# Design review: a nanobody against Protein yippee-like

The starting design is a nanobody (VHH) that sits against strands, loops and a helical patch of its target, Protein yippee-like from Pentapetalae. The structures and every effect on binding are computed guesses, presumably reasonable but not measured.

Target sequence: MAEIIGPRLYSCCNCKNEVALHDDIISKAFQGRHGRAFLFSHAMNIVVGPKEDRQLMTGLHTVADVHCCDCREVVGWKYERAYEETQKYKEGKFVLEKSKIVKDNW

Starting design: EVQLVESGGGLVQPGGSLTLSCAASGFTSDNYDMAWYRQAPGKKRELVAGIDVLGIPFYMDSVKGRFTISRDNAKNSVYLQMNSLRAEDTAVYYCAANPDTIYGRNYWGQGTLVTVSS

Residues are numbered sequentially along each chain, not by an antibody scheme, and all mutations are in the binder.

The binder surrounds target Met57 with Asp33 and Ala35 of CDR1, framework Leu47 and Asn98 of CDR3. In CDR2, Asp52 hydrogen-bonds to target Gln87, Ile56 rests on target Thr86, and Phe58 covers target Thr58, Gly59 and Glu84. In CDR3, Thr101 hydrogen-bonds to the backbone of target Gln31, Ile102 sits among target Leu56, Val63, Trp77 and Tyr79, and Tyr103 lies against target Arg33 and Trp77. This design is the first incumbent, meaning the best so far.

## 1. Ala97→Glu

With Ala97→Glu, the binder is predicted to underperform the incumbent. This CDR3 alanine only grazes target Met57, and the glutamate variant cannot be placed with confidence. A longer, charged side chain probably fits poorly beside the nonpolar methionine.

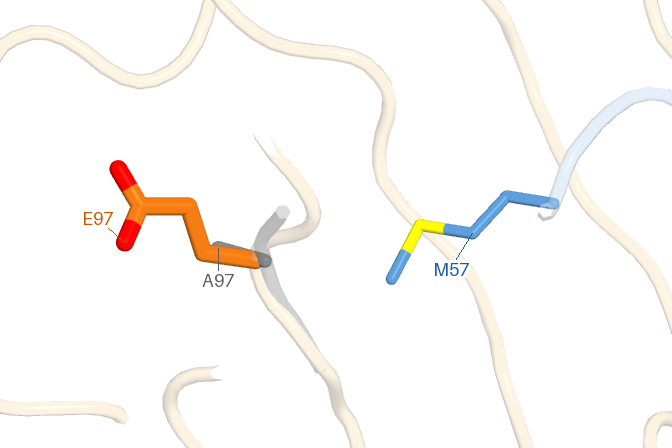
Ala97→Glu overlaid on the incumbent's pose, with the old side chain gray, the new one orange and target Met57 blue. These views use one predicted model apiece and draw its polar contacts as dashes; a bond that most other predictions lack is treated as absent in the text.

## 2. Leu54→Lys

In silico, Leu54→Lys should lower affinity for the target. Leu54, in CDR2, has no consistent target contact, yet lysine leaves the binding geometry uncertain. The contacts do not explain this loss.

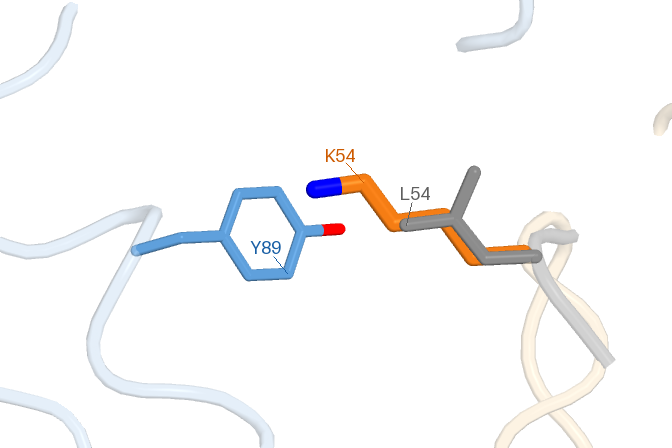
Leu54→Lys overlaid on the incumbent's pose, with target Tyr89.

## 3. Asp33→Tyr

Following Asp33→Tyr, predicted binding is reduced. The CDR1 aspartate lies against target Met57, whereas tyrosine yields no reliable complex. Aromatic rings often pair well with methionine, but this one may be too large for the space.

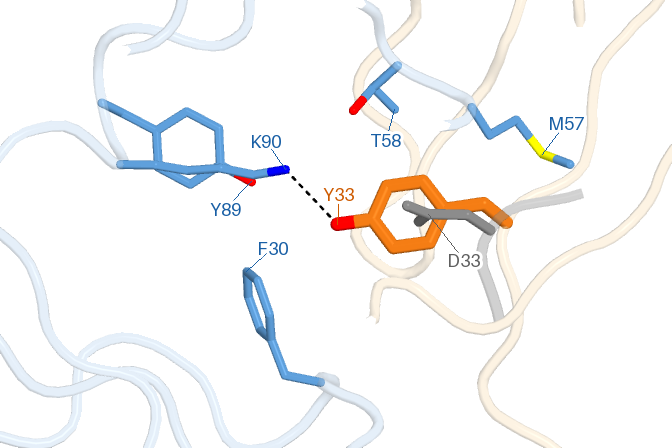
Asp33→Tyr with target Phe30, Met57, Thr58, Tyr89 and Lys90.

## 4. Phe58→Tyr

The Phe58→Tyr variant is predicted to fall far short of the incumbent. The CDR2 phenylalanine covers target Thr58, Gly59 and Glu84, and adding just a hydroxyl puts the whole pose in doubt. The ring may fit so closely that the hydroxyl clashes or is buried without a partner.

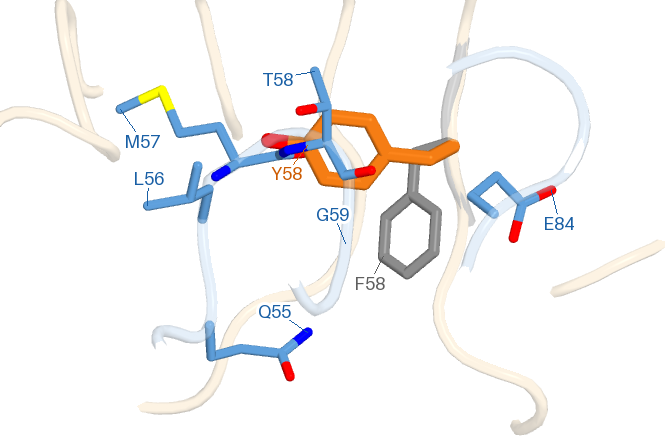
Phe58→Tyr overlaid on the incumbent's pose, with target Gln55 through Gly59 and Glu84.

## 5. Gly50→Val

Gly50→Val is expected to lower affinity. This CDR2 glycine makes only glancing contact with target Met57, and valine gives no dependable pose. The absence of a side chain probably leaves room for the methionine that a branched residue would take away.

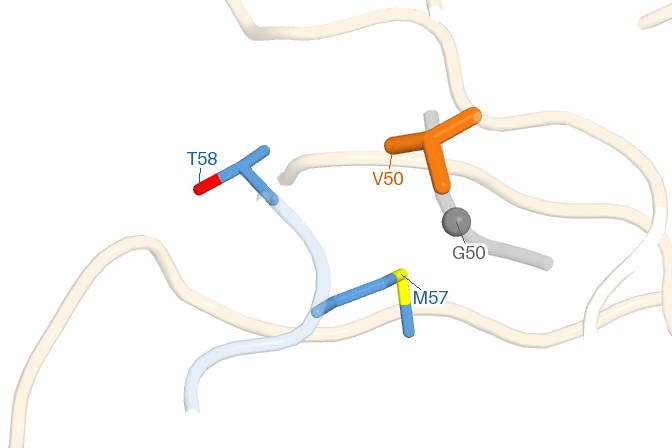
Gly50→Val with target Met57 and Thr58.

## 6. Tyr103→Gln

After Tyr103→Gln, modelled binding is about the same. The CDR3 tyrosine lies against target Arg33 and Trp77, while glutamine instead hydrogen-bonds to that arginine. Binder Asp52 gains a hydrogen bond to target Tyr89, binder Ile56 meets the same ring, and binder Val53 reaches target Phe30. However, binder Ile102 loses target Leu56 and Tyr79. Gains and losses appear to cancel, and the starting design remains the incumbent.

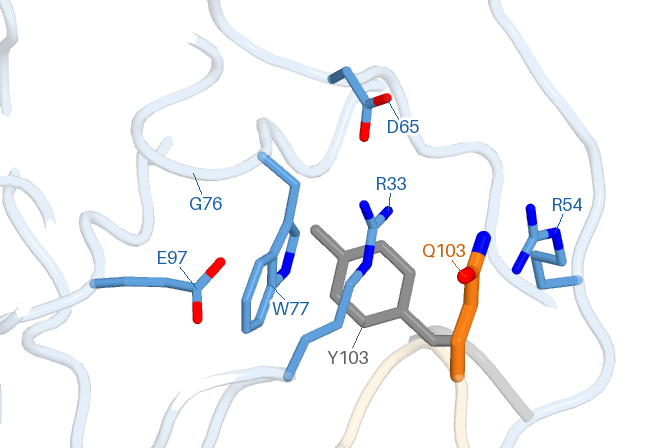
Tyr103→Gln with target Arg33, Arg54, Asp65, Gly76, Trp77 and Glu97.

## 7. Asp52→Arg

With Asp52→Arg, the binder is predicted to trail the incumbent by a wide margin. The CDR2 aspartate hydrogen-bonds to target Gln87, while the arginine variant has no well-defined placement. Arginine reverses the charge, adds length and cannot accept a hydrogen bond as aspartate does, and any of these could matter.

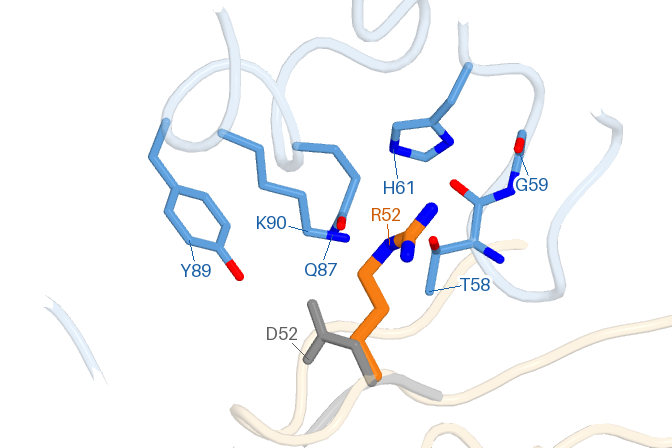
Asp52→Arg overlaid on the incumbent's pose, with target residues including Thr58, Gln87, Tyr89 and Lys90.

## 8. Asp52→Leu

In silico, Asp52→Leu should weaken binding. Leucine is closer to aspartate in size, but its side chain cannot hydrogen-bond to target Gln87, and the pose is again uncertain. Together, the two substitutions suggest that this position needs a short hydrogen-bond acceptor.

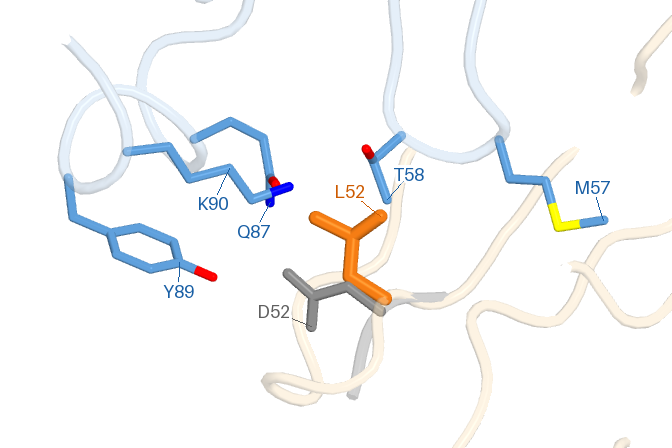
Asp52→Leu overlaid on the incumbent's pose, with target Met57, Thr58, Gln87, Tyr89 and Lys90.

## 9. Asn98→Phe

Following Asn98→Phe, computed binding is weaker. The CDR3 asparagine sits against target Met57, and no trustworthy arrangement emerges with phenylalanine. The ring may overfill a space that other binder side chains already line.

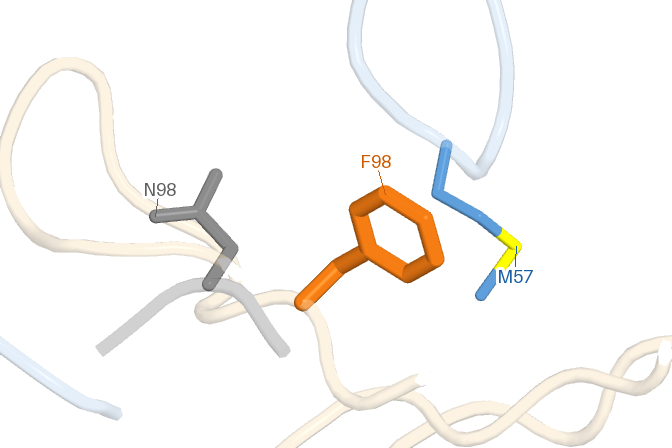
Asn98→Phe with target Met57.

## 10. Asn98→Leu

The Asn98→Leu variant is predicted to underperform the incumbent. Asparagine's contact with target Met57 gives way to an unresolved pose, even though leucine is much nearer its size. Since both nonpolar replacements lose ground, the amide's polarity or compact, flat shape probably matters.

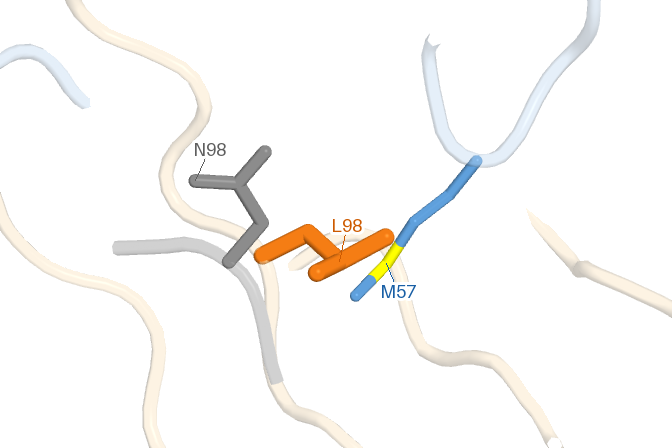
Asn98→Leu overlaid on the incumbent's pose, with target Met57.

## 11. Ile56→Ser

Ile56→Ser is expected to reduce affinity. The CDR2 isoleucine rests on target Thr86 in the helical patch, and with serine the binder's position becomes doubtful. A small polar side chain likely cannot cover the threonine's nonpolar surface as well.

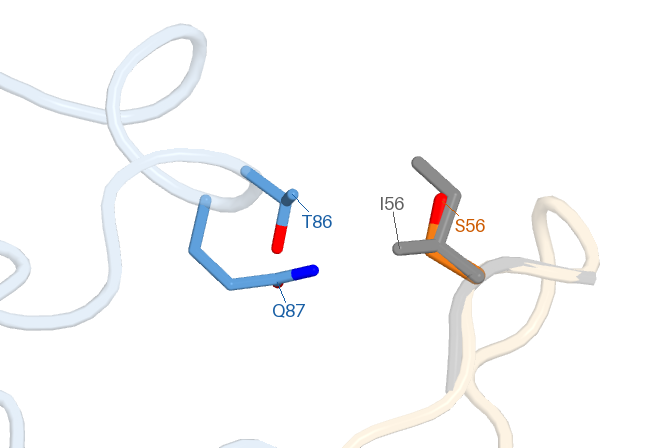
Ile56→Ser overlaid on the incumbent's pose, with target Thr86 and Gln87.

## 12. Ala96→Asn

After Ala96→Asn, predicted binding drops sharply. This alanine at the base of CDR3 just brushes target Met57, and the asparagine variant cannot be positioned reliably. So slight a contact does not explain so large a loss, though extra polar bulk might disturb how the loop is seated.

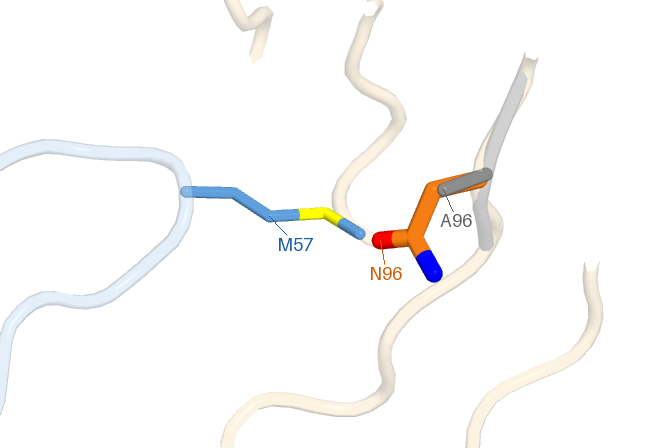
Ala96→Asn overlaid on the incumbent's pose, with target Met57.

## 13. Ile102→Phe

With Ile102→Phe, the binder is predicted to perform like the incumbent. The CDR3 isoleucine nestles among target Leu56, Val63, Trp77 and Tyr79, and its backbone hydrogen-bonds to target Arg54. Phenylalanine instead lies against target Glu52, Arg54 and Val63, while binder Tyr103 trades target Trp77 for Asp65. The ring seems to find different but comparable packing, and the mutation is not kept.

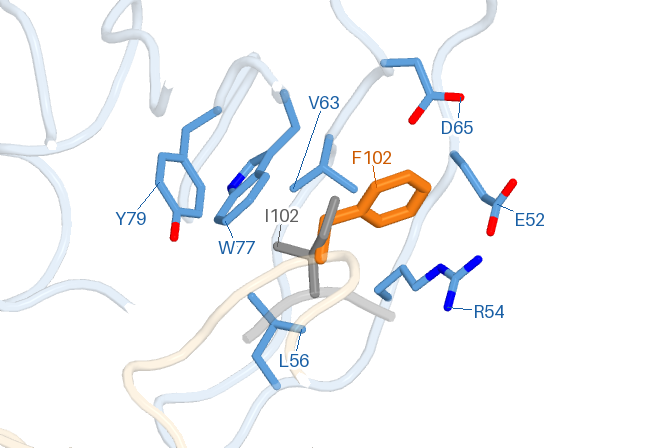
Ile102→Phe with target Glu52, Arg54, Leu56, Val63, Asp65, Trp77 and Tyr79.

## 14. Thr101→Ile

In silico, Thr101→Ile should lower affinity. The CDR3 threonine touches target Gln31 and hydrogen-bonds to its backbone, whereas isoleucine gives no convincing pose. A bulkier branched side chain without a hydroxyl may keep the loop from bonding to that backbone.

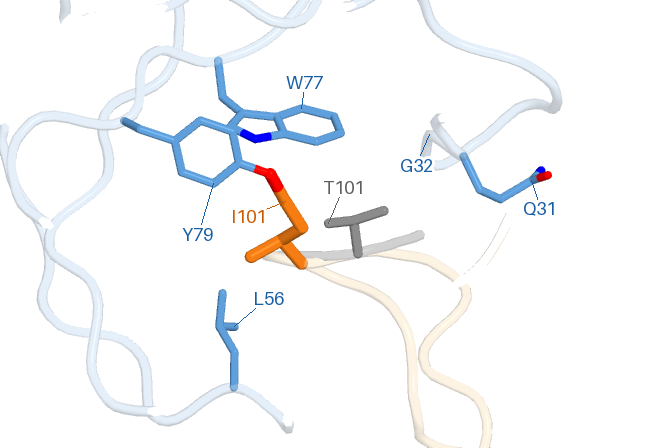
Thr101→Ile with target Gln31, Gly32, Leu56, Trp77 and Tyr79.

## 15. Thr101→Gly

Following Thr101→Gly, predicted binding is greatly enhanced. Threonine's contacts with target Gln31 give way to a hydrogen bond directly between the two backbones, and binder Leu47 gains contact with target Gln55. Glycine's small size and flexibility plausibly let the main chains pair more comfortably, which would also fit the loss with isoleucine. This variant becomes the incumbent.

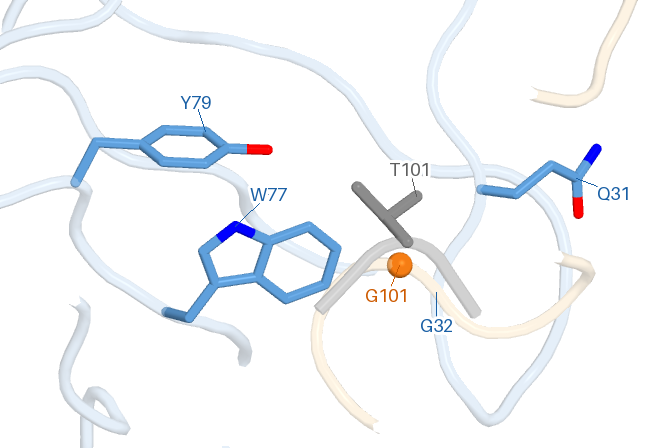
Thr101→Gly with target Gln31, Gly32, Trp77 and Tyr79.

## 16. Pro99→Met

With Pro99→Met added, the binder is predicted to outperform the incumbent. Both proline and methionine only skim target Gln31 and Gly32, so direct contact does not explain the gain. Elsewhere, binder Tyr37 now meets target Met57, and binder Asp100 meets target Arg33. Releasing proline's backbone constraint may let CDR3 settle better. The incumbent now carries Met99 and Gly101.

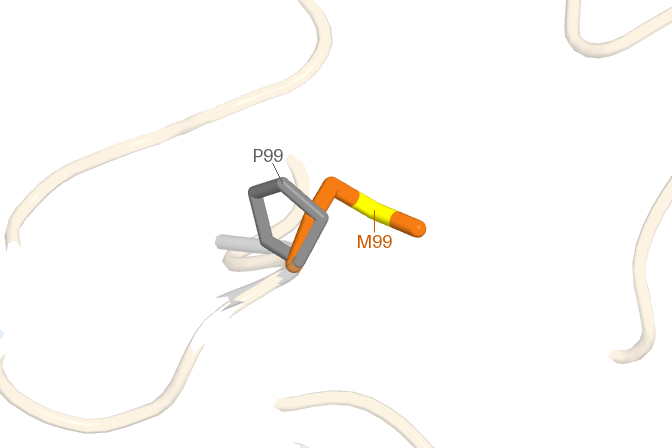
Pro99→Met, with no target residue near enough to be drawn.

## 17. Asp100→Phe

Asp100→Phe is expected to weaken binding. Either side chain at this CDR3 position lies against target Arg33, but with phenylalanine, binder Tyr37 loses target Met57 and binder Ile102 loses target Tyr79. Removing a negative charge beside the arginine may be costly, and the ring may also shift the loop.

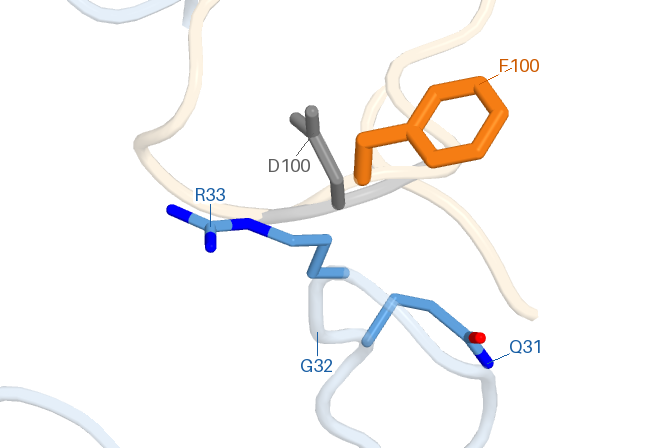
Asp100→Phe with target Gln31, Gly32 and Arg33.

## 18. Asp100→His

After Asp100→His, modelled binding is reduced. Histidine gives up aspartate's contact with target Arg33, lies against target Phe30 and forms a backbone-to-backbone hydrogen bond with target Gln31. Binder Asn31 gains a hydrogen bond to target Arg36, and binder Asp52 and Met99 gain packing against target Thr58 and Gln31, respectively. Meanwhile, binder Tyr32, Tyr37 and Leu47 lose their respective contacts with target Gln31, Met57 and Gln55.

The new contacts apparently do not repay those lost. Both replacements of Asp100 remove the acid and cost some packing around target Met57, so either effect could be responsible.

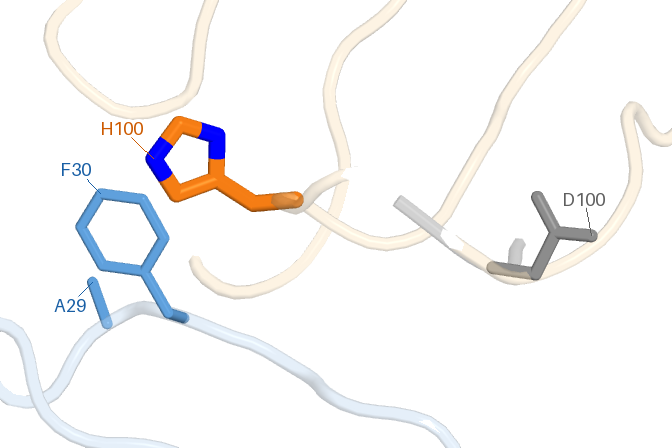
Asp100→His with target Ala29 and Phe30, the incumbent overlaid on the variant's pose.

## 19. Val53→Met

The Val53→Met variant is predicted to perform much like the incumbent. The CDR2 valine scarcely reaches target Ala29, while the longer methionine rests against it. That small gain in nonpolar contact may be offset by the cost of ordering a flexible side chain, and valine stays.

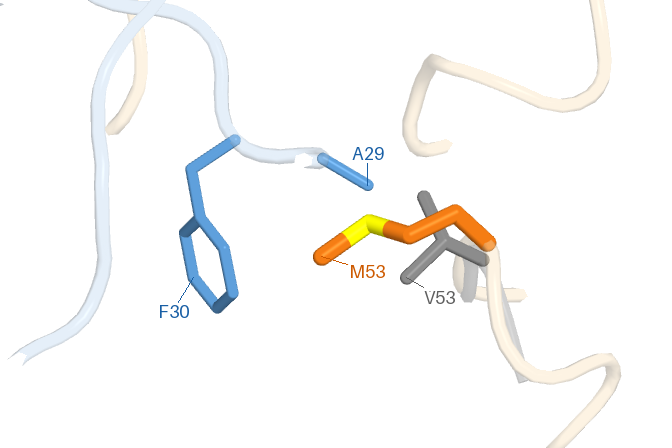
Val53→Met with target Ala29 and Phe30.

## The resulting design

The best design in the series carries Pro99→Met and Thr101→Gly. It is predicted to bind far better than the start, and its interface is modelled with confidence.

Final design: EVQLVESGGGLVQPGGSLTLSCAASGFTSDNYDMAWYRQAPGKKRELVAGIDVLGIPFYMDSVKGRFTISRDNAKNSVYLQMNSLRAEDTAVYYCAANMDGIYGRNYWGQGTLVTVSS

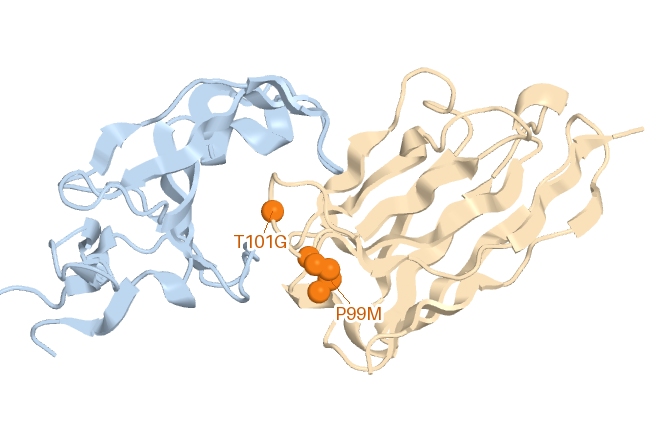
The whole final complex, with the target pale blue, the binder pale orange and the changes Pro99→Met and Thr101→Gly as orange spheres.

## What this target wants from a binder

The predictions favor a close-fitting enclosure for target Met57, lined by binder Asp33, Ala35, Tyr37, Leu47 and Asn98. Nearby, binder Gly50, Ala96 and Ala97 appear best left small, although they hardly touch the target.

In CDR2, they favor a short acceptor such as Asp52 facing target Gln87, a nonpolar side chain such as Ile56 on target Thr86, and the plain ring of Phe58 over target Thr58, Gly59 and Glu84. Binder Leu54, which meets target Tyr89 in the final complex, is preferred to lysine.

In CDR3, they favor Gly101 pairing with the backbone of target Gln31, methionine over proline at 99, and Asp100 beside target Arg33. Binder Ile102 and Tyr103 cover the strands around target Trp77, with Tyr103 also hydrogen-bonding to target Asp65 in the final complex. There is some latitude: phenylalanine at 102 and glutamine at 103 are each about neutral in the starting design, as is methionine at CDR2 position 53 in the final one.

The changes the predictions most disfavor in the binder are a ring hydroxyl at 58, arginine at 52 and asparagine at 96. More broadly, they argue against added bulk around target Met57, a ring at binder position 100 and a branched side chain at binder position 101.